Redesigning a nanobody against phosphoheptose isomerase

Our target is phosphoheptose isomerase: MKYVVDIDGTICFPGEGDAVYTHARPREDRIRRINQLYIEGNEVIYLTSRGMGRYNNDRQKAHDEFYEFTKKQLCEWGCMFDALYLGKPSGDIYIDDKGVSDHEFFN

Our starting nanobody, numbered sequentially along its chain, is: QLQLVESGGGLVQAGGSLRLSCTASGSVYVFGWFRQGPGKEREFVASINFDIGIIYYVDSVKGRFTISRDNAKNTLYLQMNSLKSEDTAVYYCAAKDRGGGDNIRHWGKGTRVTVSS

Predicted complex (target, then binder):
């Protein structure tokens, strides 16, 4: 099965202000659960809106600014994944027929 | 159909070394090893993801096992050093190809590694 997983607020607690990404703290119980999906043979993809608010949804600029940092951070947290994508449109609510809230998934 | 062929298994004394090989018949973006010990479930050992450039190891083998590749031969290696009896298992090569709509993991038939004390 293919899982597309959000980062900030989902597998980590965001930092404050300018340190929103650099001081994010991993949610280790959630990371272990997502890693178990990977270990069981599922495809795990992280998709994030990091940088999209800063660059008014310019996907290339968000990628250029944050991809390498985010990839390194996920590795430092011990996340196992098949791909990382920046460029998720920044939004307040996401409506999708395949969507599951983090609260519902992890509880 | 993607084919994976393992070799290099055998009997070795504790503290010894073995090198496993796996050759893929086609293009893959994730290439790795799983193992199944006696009476245990299959567990992840190590993998390399060519798209993101990351190598993963399970904690129990870190520092003892090394994954490497020969792109010209489309071959993945697992160098296993400082072997312990708990490393006794059938080792399976596994890969993900870019083809097909399902993006499924493919498996080799396995190669047996026995570590004697």
């Amino acid at each position: 099965m293919k899982y597309v997983v959000d980062i900030d607020g989902t597998i980590c607690f965001p930092g404050e202000g300018d340190a929103v990404y650099t001081h994010a703290r991993p949610r280790e119980d959630r990371i272990r659960r997502i890693n178990q999906l990977y270990i069981e043979g599922n495809e795990v993809i992280y998709l994030t809106s990091r940088g999209m608010g800063r660059y008014n949804n310019d996907r290339q600029k968000a990628h250029d600014e944050f991809y390498e940092f985010t990839k390194k951070q996920l590795c430092e947290w011990g996340c196992m994944f098949d791909a990382l994508y920046l460029g998720k449109p920044s939004g307040d609510i996401y409506i999708d027929d395949k969507g599951v809230s983090d609260h519902e998934f992890f509880n | 159909q993607l084919q994976l062929v393992e070799s290099g298994g055998g009997l070795v004394q504790a503290g010894g070394s073995l090198r496993l090989s796996c050759t893929a018949s086609g293009s893959v973006y994730v290439f790795g090893w799983f193992r199944q010990g006696p009476g245990k479930e299959r567990e992840f050992v190590a993998s390399i993801n060519f798209d993101i450039g990351i190598i993963y190891y399970v904690d129990s083998v870190k520092g003892r096992f090394t994954i490497s590749r020969d792109n010209a031969k489309n071959t993945l290696y697992l160098q296993m050093n400082s072997l312990k009896s708990e490393d006794t298992a059938v080792y399976y090569c596994a890969a993900k190809d870019r083809g097909g709509g399902d993006n499924i993991r493919h498996w080799g038939k396995g190669t047996r590694v026995t570590v004697s004390s």

Every structure and binding effect here is predicted from modelled interfaces, not measured.

1. We begin with Y29D+V30S, a predicted regression from the starting nanobody. Two largely hydrophobic binder side chains become polar, but neither version has a reliable placement on the target, so contacts cannot tell us why.

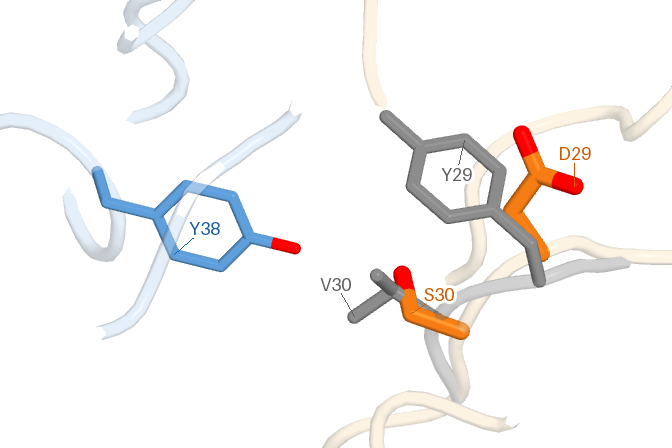
Y29D+V30S near target Tyr38, with the old binder overlaid on the new pose, old side chains gray, new ones orange and target residues blue. These views use one predicted model apiece and draw its polar contacts as dashes; only those that persist from model to model count as bonds in the text.

2. The N49R+R105K change is predicted to hurt binding. The binder gains a positive charge at 49 and keeps one at 105, but its placement stays too uncertain to interpret.

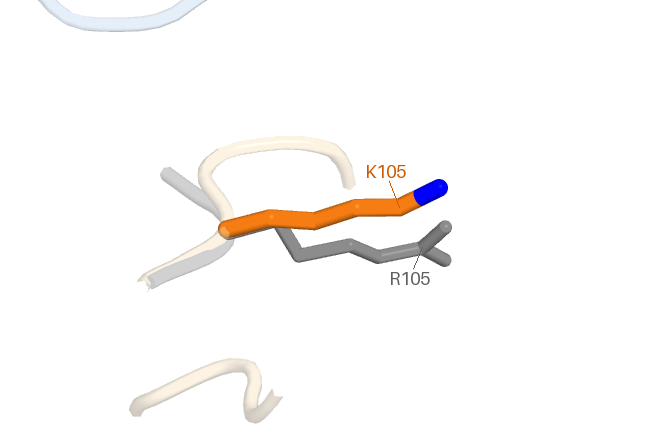
R105K, with the old binder overlaid on the new pose and no target residue close enough to draw.

3. Introducing I52R+R105G is expected to lower binding. The binder gains one arginine and loses another, again without a dependable pose. The starting nanobody remains our working design.

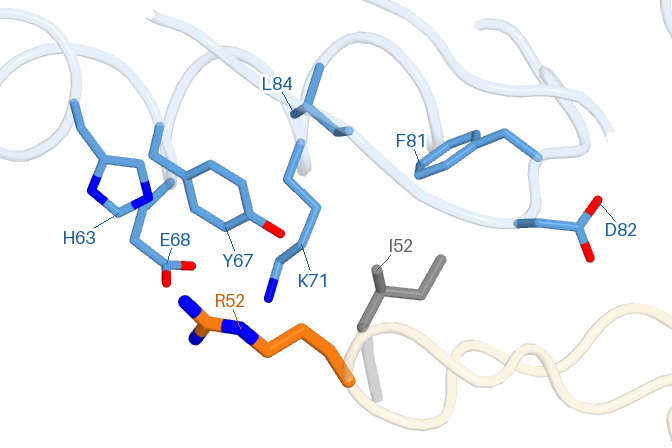
I52R among target residues including Glu68, Lys71, Phe81 and Asp82.

4. Next is I54L+R105Y, a predicted improvement on the working design. Now a credible interface appears: binder Leu54 rests against target Cys75 and Phe81, where a helix meets a loop, and binder Tyr105 lies on target loop residue Gly41. Leucine plausibly suits those nonpolar neighbours, while glycine leaves room for a ring. We cannot separate the substitutions, and both carry forward.

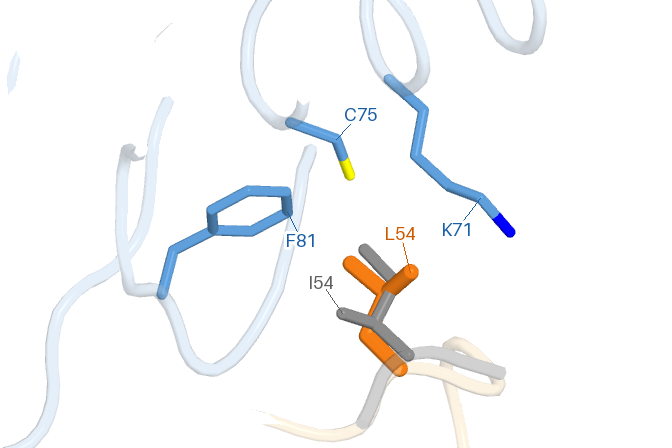
I54L beside target Lys71, Cys75 and Phe81.

5. The V30I+Y105W change is roughly neutral for predicted binding. Binder Ile30 presses on target Tyr38 and Asp82, which valine only grazes. Binder Trp105 still covers target Gly41 and adds a hydrogen bond to the Ile39 backbone. However, binder Phe44 and Tyr56 lose their packing on target Tyr38, perhaps cancelling the gains. We keep neither substitution.

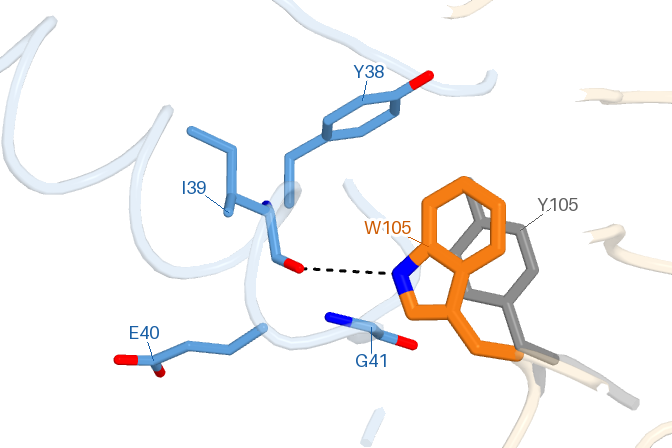
Y105W beside target Tyr38, Ile39, Glu40 and Gly41.

6. Introducing Y29R+I52L+K96R is expected to raise binding. Binder residue 29 trades a hydrogen bond with target Asp82 for a salt bridge with strand residue Glu43. Binder Leu52 extends its packing from target Phe81 to Asp82 and Ala83. Binder Arg96 preserves lysine's salt bridge to target Asp82 and bond to the Asn42 backbone, while also reaching Gly41 and Glu43. Arginine's several hydrogen-bond donors seem suited to this acidic patch, though no substitution is isolated. All three join the working design.

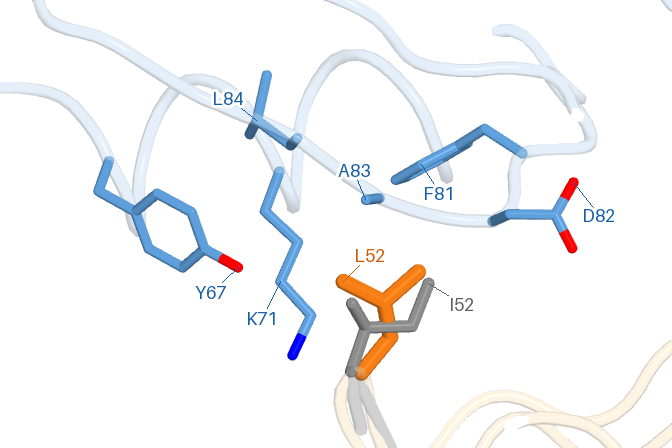
I52L among target residues including Lys71, Phe81, Asp82 and Ala83.

7. With D51S+L54W, we get essentially no predicted change from the working design. Binder Ser51 only brushes target Lys71, while binder Trp54 adds target Tyr38, Met80 and a hydrogen bond to the Phe81 backbone. The pose shifts, bringing binder Arg96 onto target Tyr38, but binder Phe44 and Ser47 let go of that tyrosine and Arg29 loses its salt bridge. Gains and losses may balance, and we leave the pair behind.

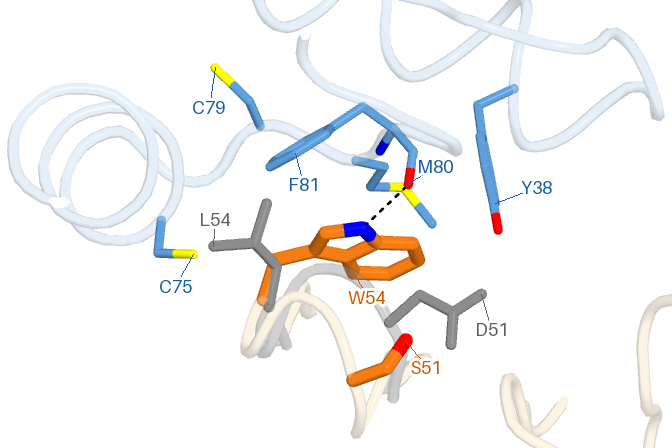
D51S+L54W with target Tyr38, Cys75, Met80 and Phe81, the old binder overlaid on the new pose.

8. The L54D+R98K change is predicted to hurt binding badly, and the pose becomes unreliable. Binder Arg98 has no consistent contact to lose, whereas Leu54 sits against target Cys75 and Phe81. Putting a charge on that nonpolar patch is the likelier cause, though it is not tested alone.

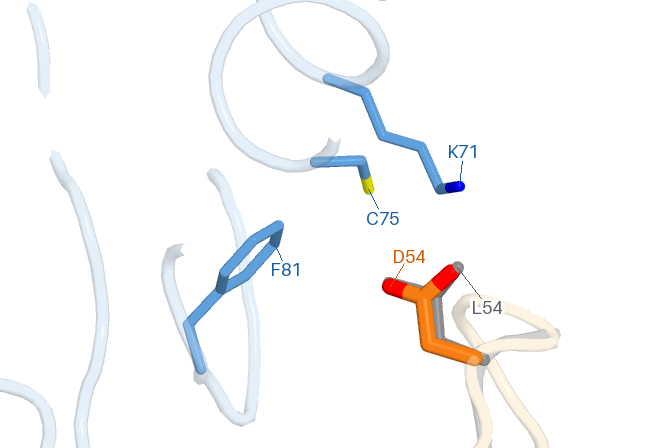
L54D beside target Lys71, Cys75 and Phe81.

9. Introducing Y56L+N103D is expected to leave binding about the same. Binder Leu56 still touches target Tyr38 and Met80 but lacks tyrosine's hydrogen bonds to the Cys79 and Phe81 backbone. Binder Asp103 adds packing and a hydrogen bond with target Lys2, possibly compensating. The working design stands.

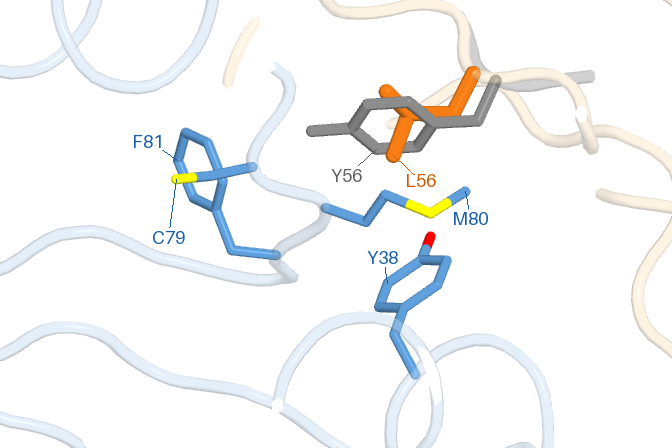
Y56L beside target Tyr38, Cys79, Met80 and Phe81.

10. Now take N49W+Y56M+R96H, a large predicted regression that leaves no trustworthy pose. All three replaced binder side chains hydrogen-bond to the target backbone in the working design, and Arg96 also pairs with target Asp82. Histidine is shorter and mostly uncharged. Disrupting this polar network probably matters, but we cannot apportion the blame.

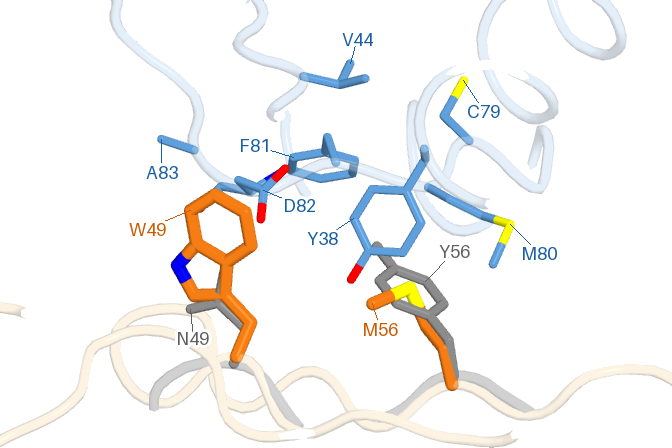
N49W+Y56M overlaid on the earlier pose, near target Tyr38, Met80, Phe81 and Asp82.

11. The R29K+L52Y change sharply hurts predicted binding, and the placement again becomes uncertain. Binder Lys29 keeps the charge but may not reproduce arginine's bridge to target Glu43. Binder Tyr52 may be too bulky where leucine fits against target Phe81, Asp82 and Ala83. Either could be responsible.

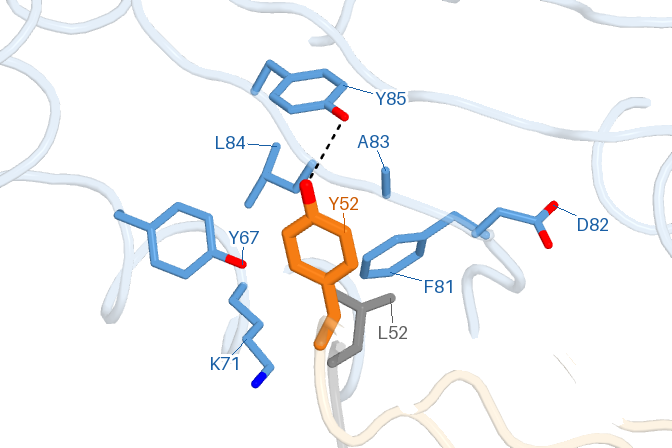
L52Y among target residues including Tyr67, Lys71, Phe81 and Ala83.

12. Introducing V30Y+N103Y is expected to lower binding greatly. Yet binder Tyr30 gains packing on target Asp82 and a hydrogen bond to its backbone, and binder Tyr103 touches target Glu43 as asparagine does. The contacts do not explain this loss. Our working design is still the one from step 6.

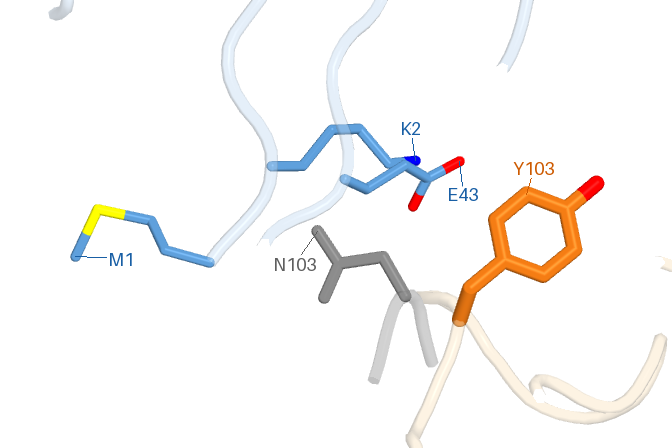
N103Y beside target Met1, Lys2 and Glu43.

13. Next comes L54W+N103I, a predicted improvement on the working design. Binder Trp54 spans target Tyr38, Cys75, Met80 and Phe81 and bonds to the Phe81 backbone. Binder Ile103 keeps target Glu43 and adds Gly41. As in step 7, the pose shifts, binder Arg96 engages target Tyr38, and binder Arg29 loses its bridge. Since tryptophan paired with D51S is neutral, its partner appears to matter: Ile103 may help, Ser51 may hinder, or both. We carry L54W+N103I forward.

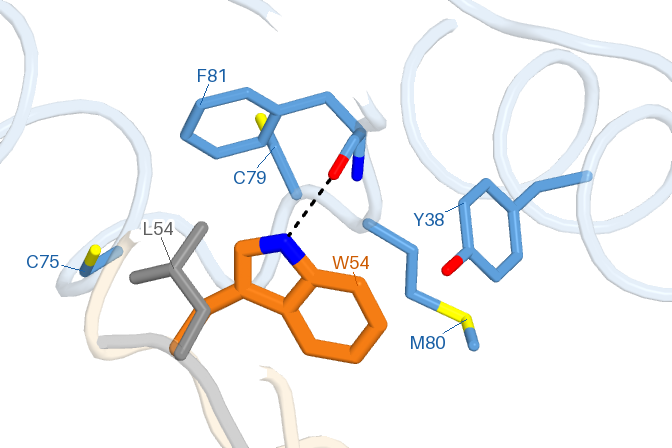
L54W with target Tyr38, Cys75, Met80 and Phe81, the old binder overlaid on the new pose.

14. The G53D+D97E change is predicted to hurt binding severely, leaving no reliable pose. Binder Gly53 only skims target Cys75, and binder Asp97 has no regular partner, so contacts say little. Glycine may permit a backbone turn that positions its neighbours Leu52 and Trp54, but that is conjecture.

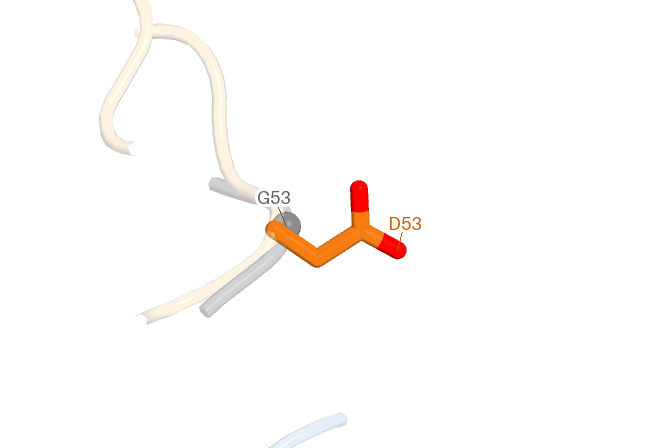
G53D overlaid on the earlier pose, with no target residue close enough to draw.

15. Introducing D51Y+Y56H+Y105T is expected to lower binding. Binder residue 51 stays marginal, and His56 keeps target Met80 but loses Gly78. Binder Thr105 hardly reaches target Gly41 and lacks tyrosine's hydrogen bond to the Tyr38 backbone. The smaller side chains probably cover too little surface, and we keep none of the three.

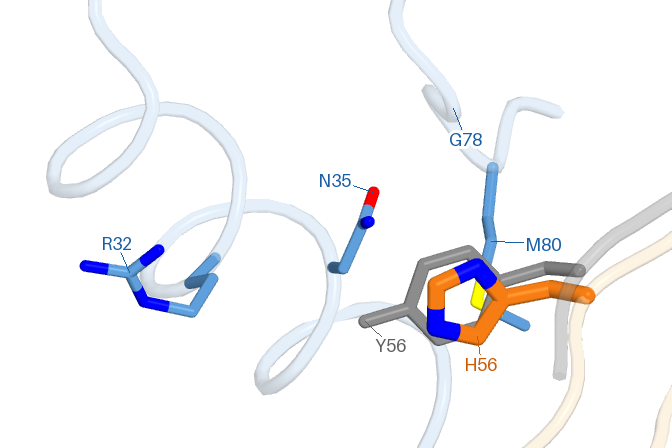
Y56H beside target Arg32, Asn35, Gly78 and Met80.

16. With R96N+I103V, we see a large predicted regression. Binder Asn96 only grazes target Tyr38, giving up arginine's salt bridge to Asp82 and hydrogen bonds to Tyr38 and Asn42. Binder Val103 retains isoleucine's partners and adds target Asn42, so the loss of arginine's reach and charge is the more plausible cause.

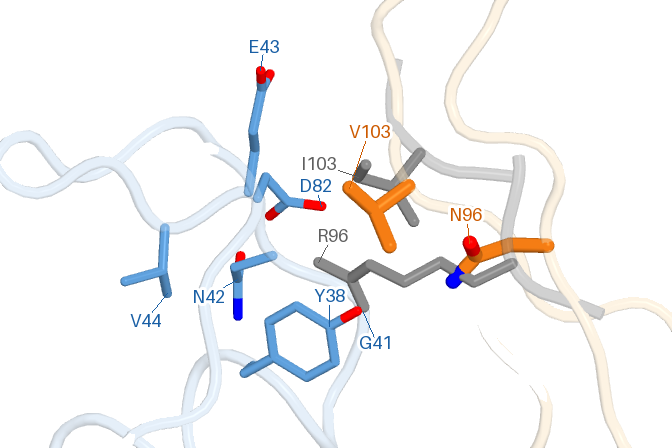
R96N+I103V among target residues including Tyr38, Asn42, Glu43 and Asp82.

17. The W54F+G101T change greatly hurts predicted binding. Binder Phe54 keeps target Cys75 and Phe81 and picks up Lys71, but loses Tyr38 and Met80, and it has no ring NH to bond with the Phe81 backbone. The pose shifts, and binder Arg96 leaves target Tyr38. Binder residue 101 gives up only a faint contact with target Glu43, so suspicion falls mainly on position 54. Neither substitution stays.

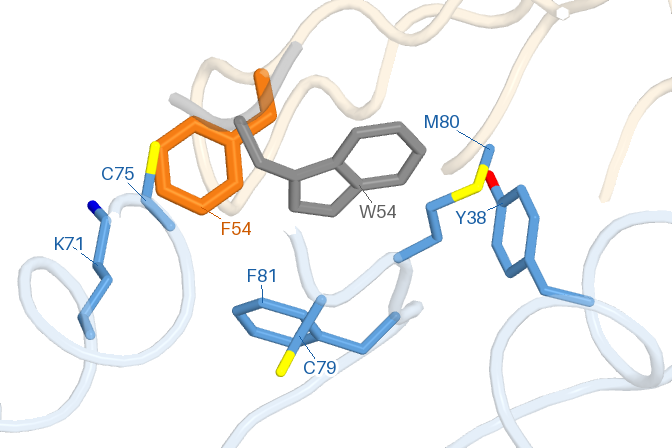
W54F among target residues including Tyr38, Lys71, Cys75, Met80 and Phe81.

The best design is therefore the one from step 13, carrying Y29R+I52L+I54W+K96R+N103I+R105Y. It has a confidently modelled interface and is predicted to bind far better than the start.

Its sequence is: QLQLVESGGGLVQAGGSLRLSCTASGSVRVFGWFRQGPGKEREFVASINFDLGWIYYVDSVKGRFTISRDNAKNTLYLQMNSLKSEDTAVYYCAARDRGGGDIIYHWGKGTRVTVSS

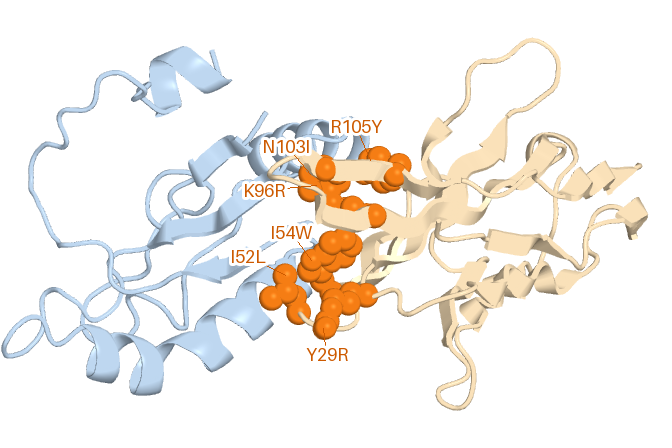
The final complex, with the target pale blue, the binder pale orange and side chains that differ from the start as orange spheres.

So what does this target want? The predictions favor two anchors. One is tryptophan at binder position 54, covering target Tyr38, Cys75, Met80 and Phe81 while donating a hydrogen bond to the backbone; leucine is workable there too. The other is arginine at binder position 96, long enough to link target Asp82, Tyr38 and Asn42.

Around them, the favored binder has Leu52 against target Phe81, Phe44 and Tyr56 against target Met80, and Ile103 and Tyr105 over target Gly41.

The predictions argue against designs with aspartate or phenylalanine at binder position 54, a short neutral residue at 96, tyrosine at 52, or aspartate replacing Gly53. Each of those substitutions comes with others, so these warnings remain inferences. Extra contacts alone do not ensure better predicted binding, and each is best weighed against what the rest of the interface gives up.